# Shaping a minibinder against ribosome-binding factor A

A glycine sits in one of the helices of this site, leaving an opening beside a phenylalanine and a leucine. The site belongs to ribosome-binding factor A from the Parcubacteria group, and also includes a strand edge and a C-terminal helix. All structures and binding effects here are computed, not measured.

Target: MSSKRINQINSLLHQKLGEIFLSEFNFPAGALVSITRAETTGDLRHAKIYLSVIPDKFSGGVLALINKRLPFLHHELMKQLVLQRIPTLHFVIDEREKKALKIEALLDRVKREEPGA

Starting 84-residue binder: MSLEEEMVKVVKEVIKKVEEIIKKGKVKRARVRLSKLKGLKLIKEVYGLVEREGDEWVLKVHIITKDGKSIFLPEIRFPPKKLQ

This is the structural model for those sequences.
Amino acid sequence: MSSKRINQINSLLHQKLGEIFLSEFNFPAGALVSITRAETTGDLRHAKIYLSVIPDKFSGGVLALINKRLPFLHHELMKQLVLQRIPTLHFVIDEREKKALKIEALLDRVKREEPGA
Amino acid sequence: MSLEEEMVKVVKEVIKKVEEIIKKGKVKRARVRLSKLKGLKLIKEVYGLVEREGDEWVLKVHIITKDGKSIFLPEIRFPPKKLQ
């Protein structure tokens, strides 16, 4: 039973992908992107990375952007993680997490409530 | 407090730190981290990356929730005014 190791790998992938997404990716304007979970197979060869994209109309564009840069992501993970093998990444939309957030209202609240208060 | 309310609170704190960095005028790109956020029930950590793009500053925010989700907010843009 290697579930502890799988969970460690899932956490490392989640953390490093978050750092890379922040520093190296520009998602479409108006899109909120979330990594909801990572699931690595028991043989450690494949990992599904689940995404939620709001609003839904940006899902295809976000996936396309990420998929075009898969070799870059693999290379960055190889450089930054001390793992014998980096799982092949599979990015999918999380169909369980179709929540409707009011992103424009959230950003308006940040600006109207005087940034820096 | 809802997740949206916590997000508003932490984004305001990130912007405050970013404005201080911009005021000093020594960099065109900077990282900000908020951790050990007292009084928050849903958010664990917050990272910001601010970068000068032309006449604007662009802030990207990454929020990590306590249940293990990563949220990347839409870019926040503001013009550079009286930053020096």

Every swap is made in the binder and judged against the working design, the best so far.

## Step 1. Position 7

Aspartate in place of Met7 underperforms in silico by a wide margin. Methionine, in the binder's first helix, rests on target Leu106, whereas aspartate only grazes target Leu101. A short, charged side chain probably suits these leucines poorly.

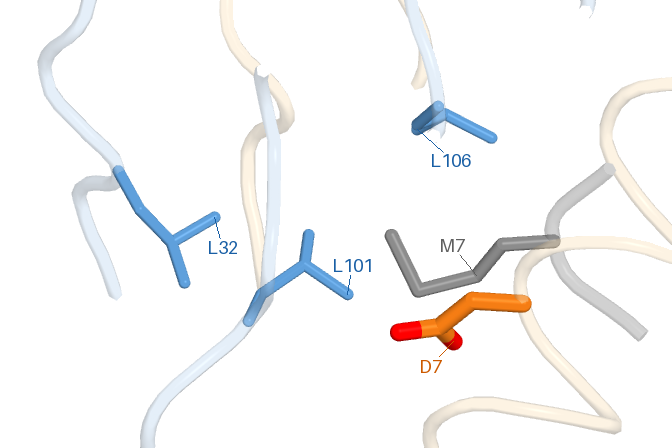
Aspartate (orange) in place of Met7 (gray), with target Leu32, Leu101 and Leu106 (blue). Dashes in these pictures mark polar contacts in a single prediction; only those that persist from model to model count as bonds in the text.

## Step 2. Positions 7 and 12

With tyrosine in place of Met7 and isoleucine in place of Lys12, the design underperforms in silico. Tyrosine covers target Leu101 and Leu106. Isoleucine still touches target Glu113 but cannot make lysine's salt bridge or hydrogen bond. Neither swap can be blamed alone.

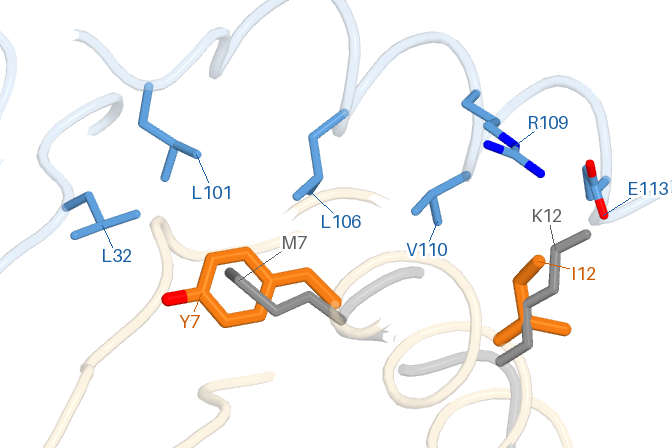
Tyrosine and isoleucine in place of Met7 and Lys12, with target Leu101, Leu106 and Glu113.

## Step 3. Position 60

Glutamine in place of Lys60 underperforms heavily in silico. From the third strand, lysine hydrogen-bonds to target Asn26 and the backbone of Leu22 and Phe25. With glutamine the model finds no reliable placement for the binder, suggesting that lysine's long, positively charged arm is an anchor.

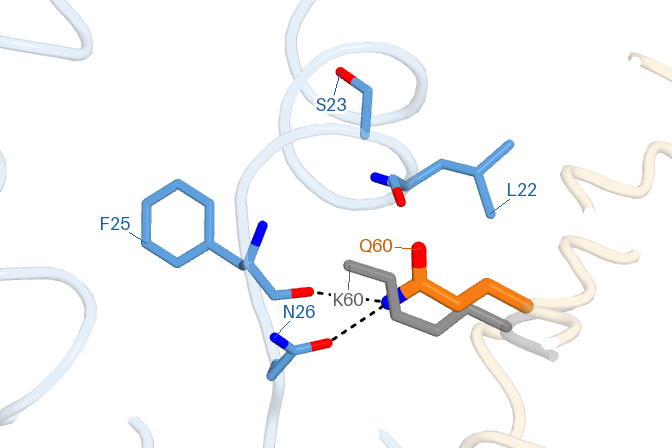
Glutamine in place of Lys60, with target Leu22, Phe25 and Asn26.

## Step 4. Position 19

Arginine in place of Glu19 outperforms in silico and enters the working design. The glutamate, in the first helix, hardly reaches the target's tail. Arginine forms a salt bridge with target Glu113, while binder Lys12 loses its own. Positive charge plausibly suits this acidic stretch better.

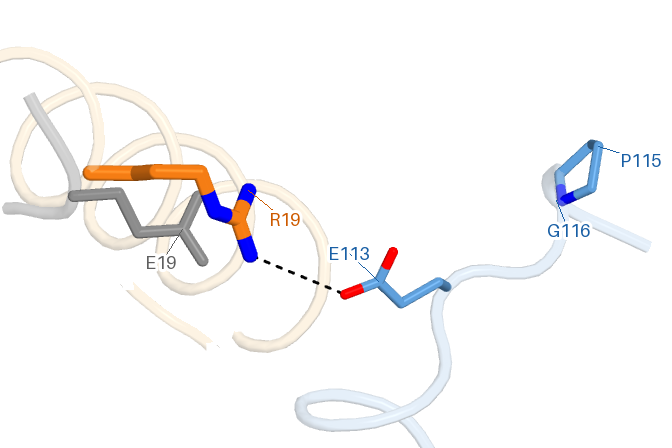
Arginine in place of Glu19, with target Glu113, Pro115 and Gly116.

## Step 5. Position 8

Tyrosine in place of Val8 performs about equally in silico and is not kept. It retains valine's contacts with target Arg109 and Val110, reaches Leu106 and hydrogen-bonds to Glu113. Losses at binder Lys12 and Leu73 may offset these gains.

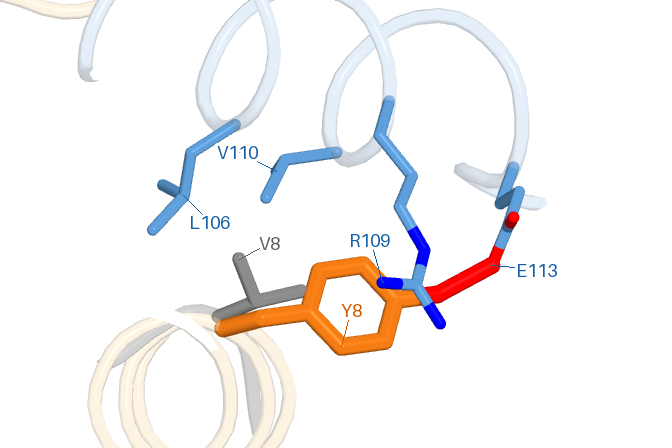
Tyrosine in place of Val8, with target Leu106, Arg109, Val110 and Glu113.

## Step 6. Positions 61 and 62

Together, threonine in place of Val61 and glutamine in place of His62 outperform in silico, and both are carried forward. On the third strand, position 61 still only brushes target Leu22, and glutamine lies against target Gly18 and Leu22 as histidine does. Binder Lys12 regains its salt bridge, but the contacts neither clearly explain the gain nor assign it to one swap.

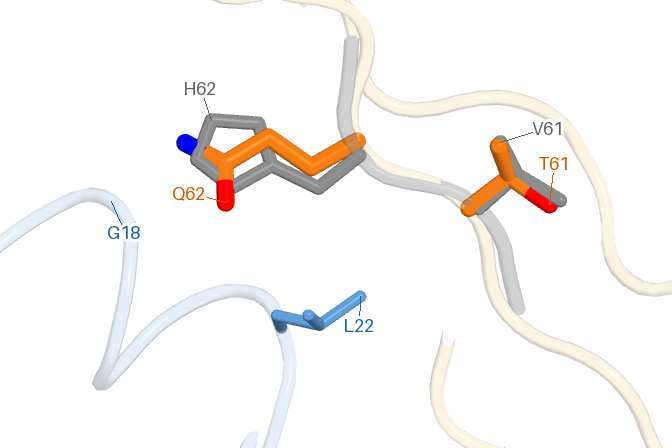
Threonine and glutamine in place of Val61 and His62, with target Gly18 and Leu22.

## Step 7. Position 19

Lysine in place of Arg19 makes little difference in silico, so arginine stays. Arginine here hydrogen-bonds to the backbone of target Gly116, while lysine engages target Glu114 and the Pro115 backbone. The tail seems to accept either positive side chain.

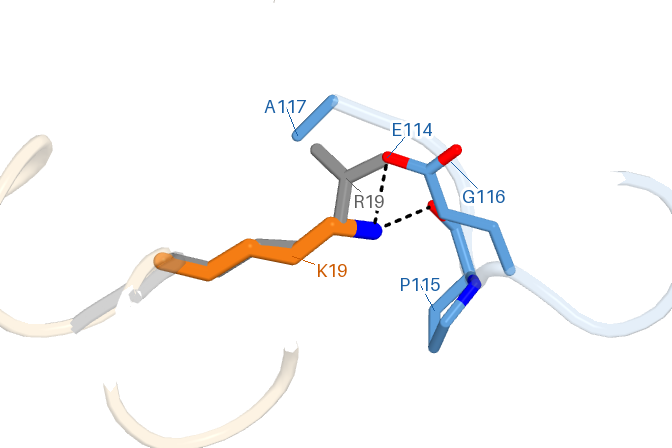
Lysine in place of Arg19, with target Glu114, Pro115 and Gly116.

## Step 8. Position 49

With lysine in place of Leu49, performance in silico is essentially level, and leucine remains. This second-strand position exchanges packing against target Leu22 and Ser23 for a hydrogen bond to the Ser23 backbone, apparently an even trade.

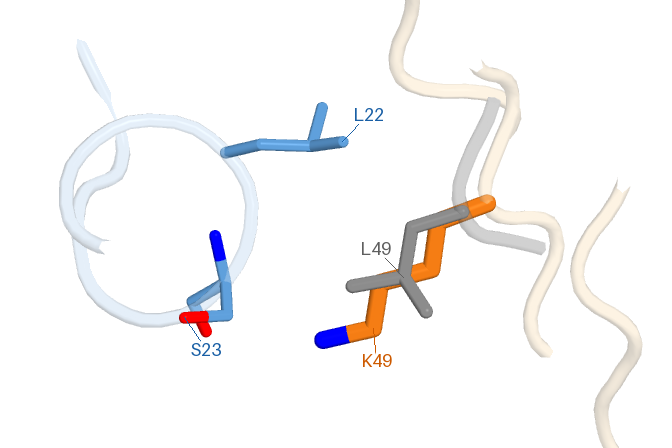
Lysine in place of Leu49, with target Leu22 and Ser23.

## Step 9. Position 73

Glutamine in place of Leu73 underperforms in silico. The leucine, in the loop after the fourth strand, only skims target Leu32. Glutamine makes glancing contact with target Leu32, Ile103 and Leu106, nonpolar side chains that probably offer its amide little.

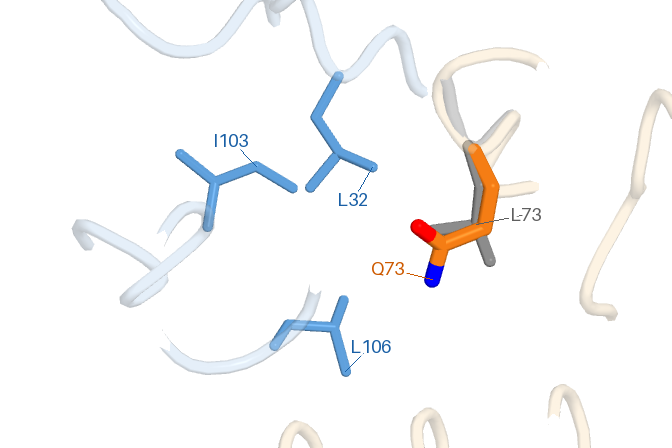
Glutamine in place of Leu73, with target Leu32, Ile103 and Leu106.

## Step 10. Positions 72 and 76

Tyrosine in place of Phe72, with alanine in place of Ile76, underperforms severely in silico. Phenylalanine, on the fourth strand, nestles among target Gly18, Phe21, Leu22, Val33 and Ile35. Tyrosine keeps these contacts, adds target Phe27 and hydrogen-bonds to the Gly18 backbone. Neither residue at 76 touches the target steadily. Burying a hydroxyl may be costly, or alanine may weaken the binder's fold; the pair cannot distinguish these.

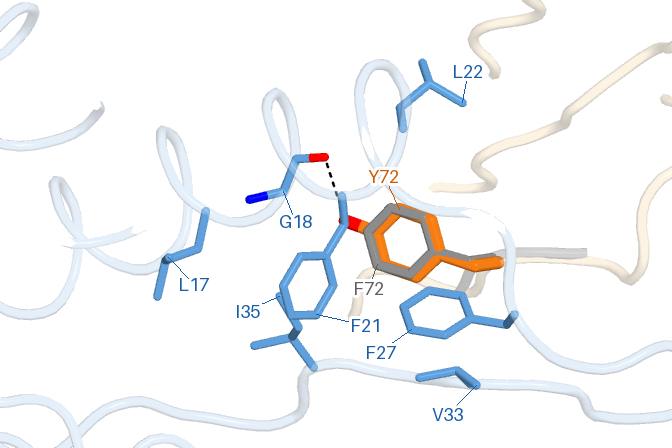
Tyrosine in place of Phe72, with target Gly18, Phe21, Leu22, Phe27, Val33 and Ile35.

## Step 11. Positions 60 and 72

A design with glutamine in place of both Lys60 and Phe72 underperforms in silico. The binder docks differently, with lysine's hydrogen bonds and the ring's pocket contacts gone. Gln60 is barely engaged, and Gln72 meets target Ile54 and the Lys99 backbone. Since the swap at 60 is already damaging alone, the share due to 72 is unclear.

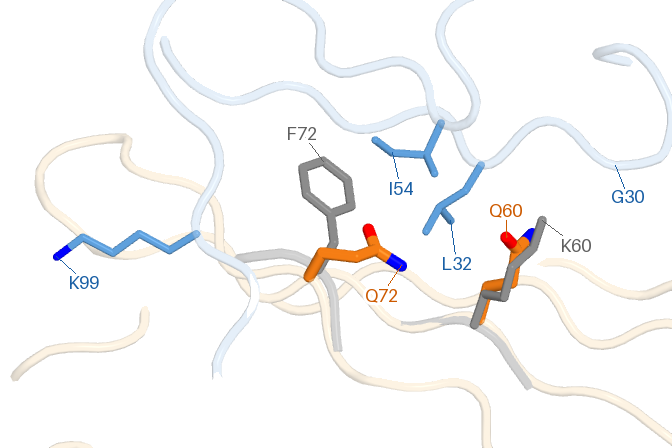
Glutamine in place of Lys60 and Phe72, with the old binder overlaid on the new pose and target Leu32, Ile54 and Lys99.

## Step 12. Position 12

Tryptophan in place of Lys12 holds even in silico and is not adopted. The salt bridge to target Glu113 disappears, but the indole spreads over target Val110, Glu113 and Glu114 and hydrogen-bonds to the Val110 backbone. Broader contact apparently compensates for the charge.

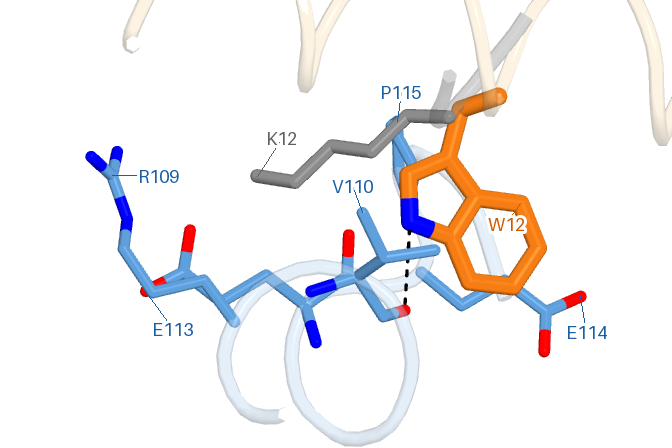
Tryptophan in place of Lys12, with target Val110, Glu113 and Glu114.

## Step 13. Position 74

Leucine in place of Pro74 underperforms sharply in silico. Proline fits against target Gly30 and Ile103, while leucine scarcely meets target Ala31 and the binder shifts. The compact, rigid ring probably holds this loop in a shape that fits.

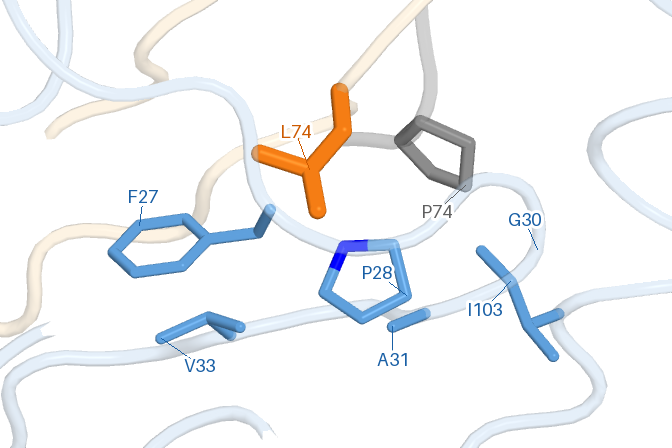
Leucine in place of Pro74, with target Gly30, Ala31 and Ile103.

## Step 14. Position 73

Tryptophan in place of Leu73 outperforms in silico and joins the working design. Where leucine makes only faint contact, the indole lies against Leu106, Leu107 and Val110 of the target's C-terminal helix, although binder Met7 loses Leu106. Read alongside step 9, this suggests that the patch rewards a large, hydrophobic side chain.

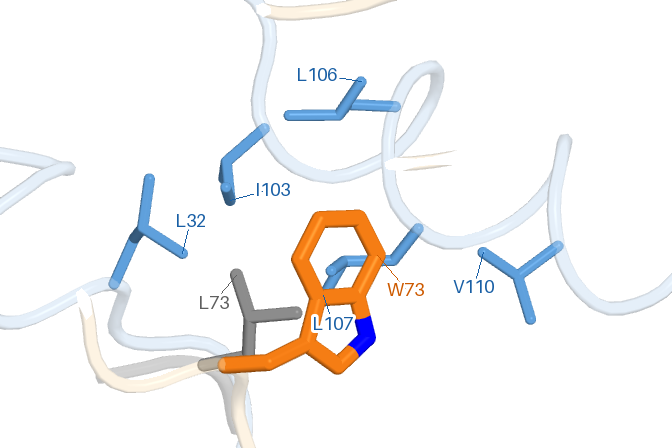
Tryptophan in place of Leu73, with target Leu106, Leu107 and Val110.

## Step 15. Position 60

With glutamate in place of Lys60, the design underperforms in silico. The hydrogen bonds to target Leu22, Phe25 and Asn26 give way to faint contacts, and binder Arg19 loses a salt bridge to target Glu114. A carboxylate cannot donate hydrogen bonds, but neutral glutamine also falls short, so both lysine's reach and its charge probably matter.

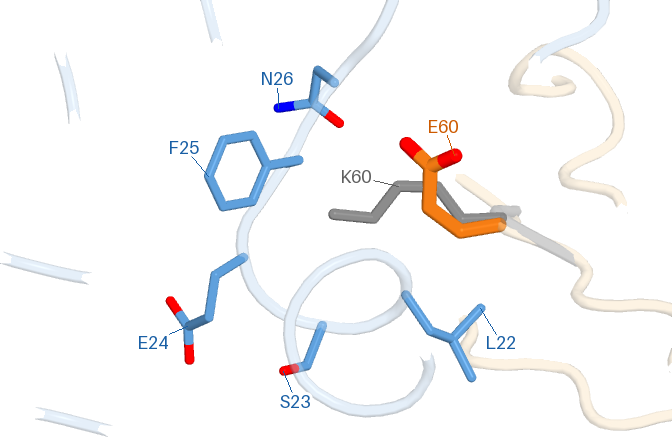
Glutamate in place of Lys60, with target Leu22, Phe25 and Asn26.

## Step 16. Position 70

Tyrosine in place of Ser70 underperforms in silico. The fourth strand keeps its backbone pairing with target Ile35, but serine's hydrogen bond to target His14 is lost. The ring lies over target His14, Gln15 and Gly18, and binder Gln62 trades its packing on Gly18 for a backbone hydrogen bond, possibly through crowding.

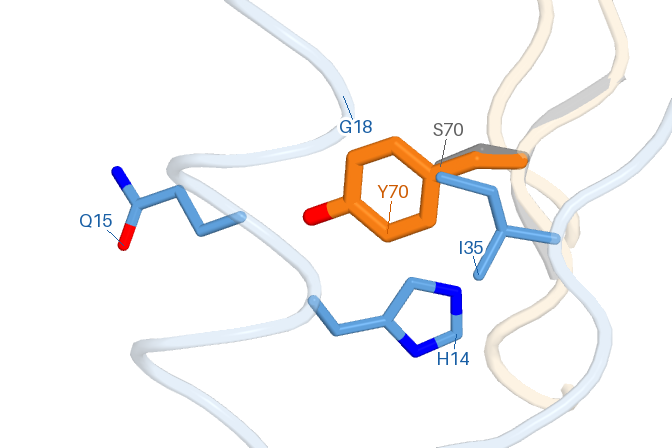
Tyrosine in place of Ser70, with target His14, Gln15, Gly18 and Ile35.

## The resulting design

The best design, from step 14, carries Arg19, Thr61, Gln62 and Trp73. It far outperforms the start in silico, and its interface is modelled with confidence.

Final binder: MSLEEEMVKVVKEVIKKVREIIKKGKVKRARVRLSKLKGLKLIKEVYGLVEREGDEWVLKTQIITKDGKSIFWPEIRFPPKKLQ

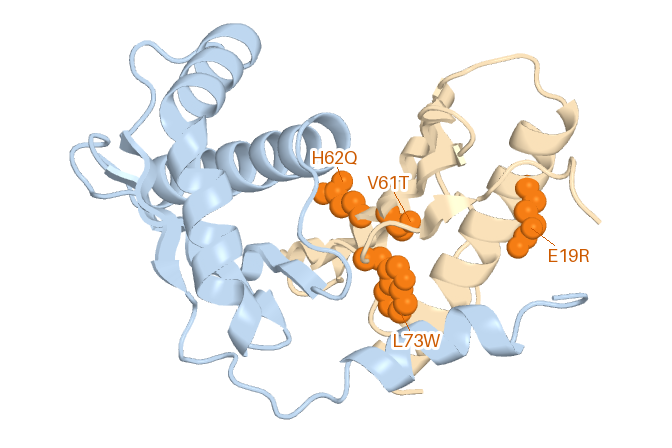
The final complex, with the target pale blue, the binder pale orange and the changed side chains as orange spheres.

## What this target wants

The predictions favor a binder strand paired with target Val33 and Ile35, with small, polar Ser70 beside target His14 and Phe72 in the pocket by target Gly18. They favor Lys60 reaching the backbone of target Leu22 and Phe25, a large aromatic at 73 against the C-terminal helix, and proline at 74. Position 19 does best with positive charge near the acidic tail. Thr61 and Gln62 are supported only as a pair, and positions 8, 12 and 49 each tolerate a quite different side chain.

The predictions disfavor aspartate at 7, glutamine or glutamate at 60, tyrosine at 70, glutamine at 73 and leucine at 74. Replacing Phe72 also looks risky, though it is tested only alongside other swaps.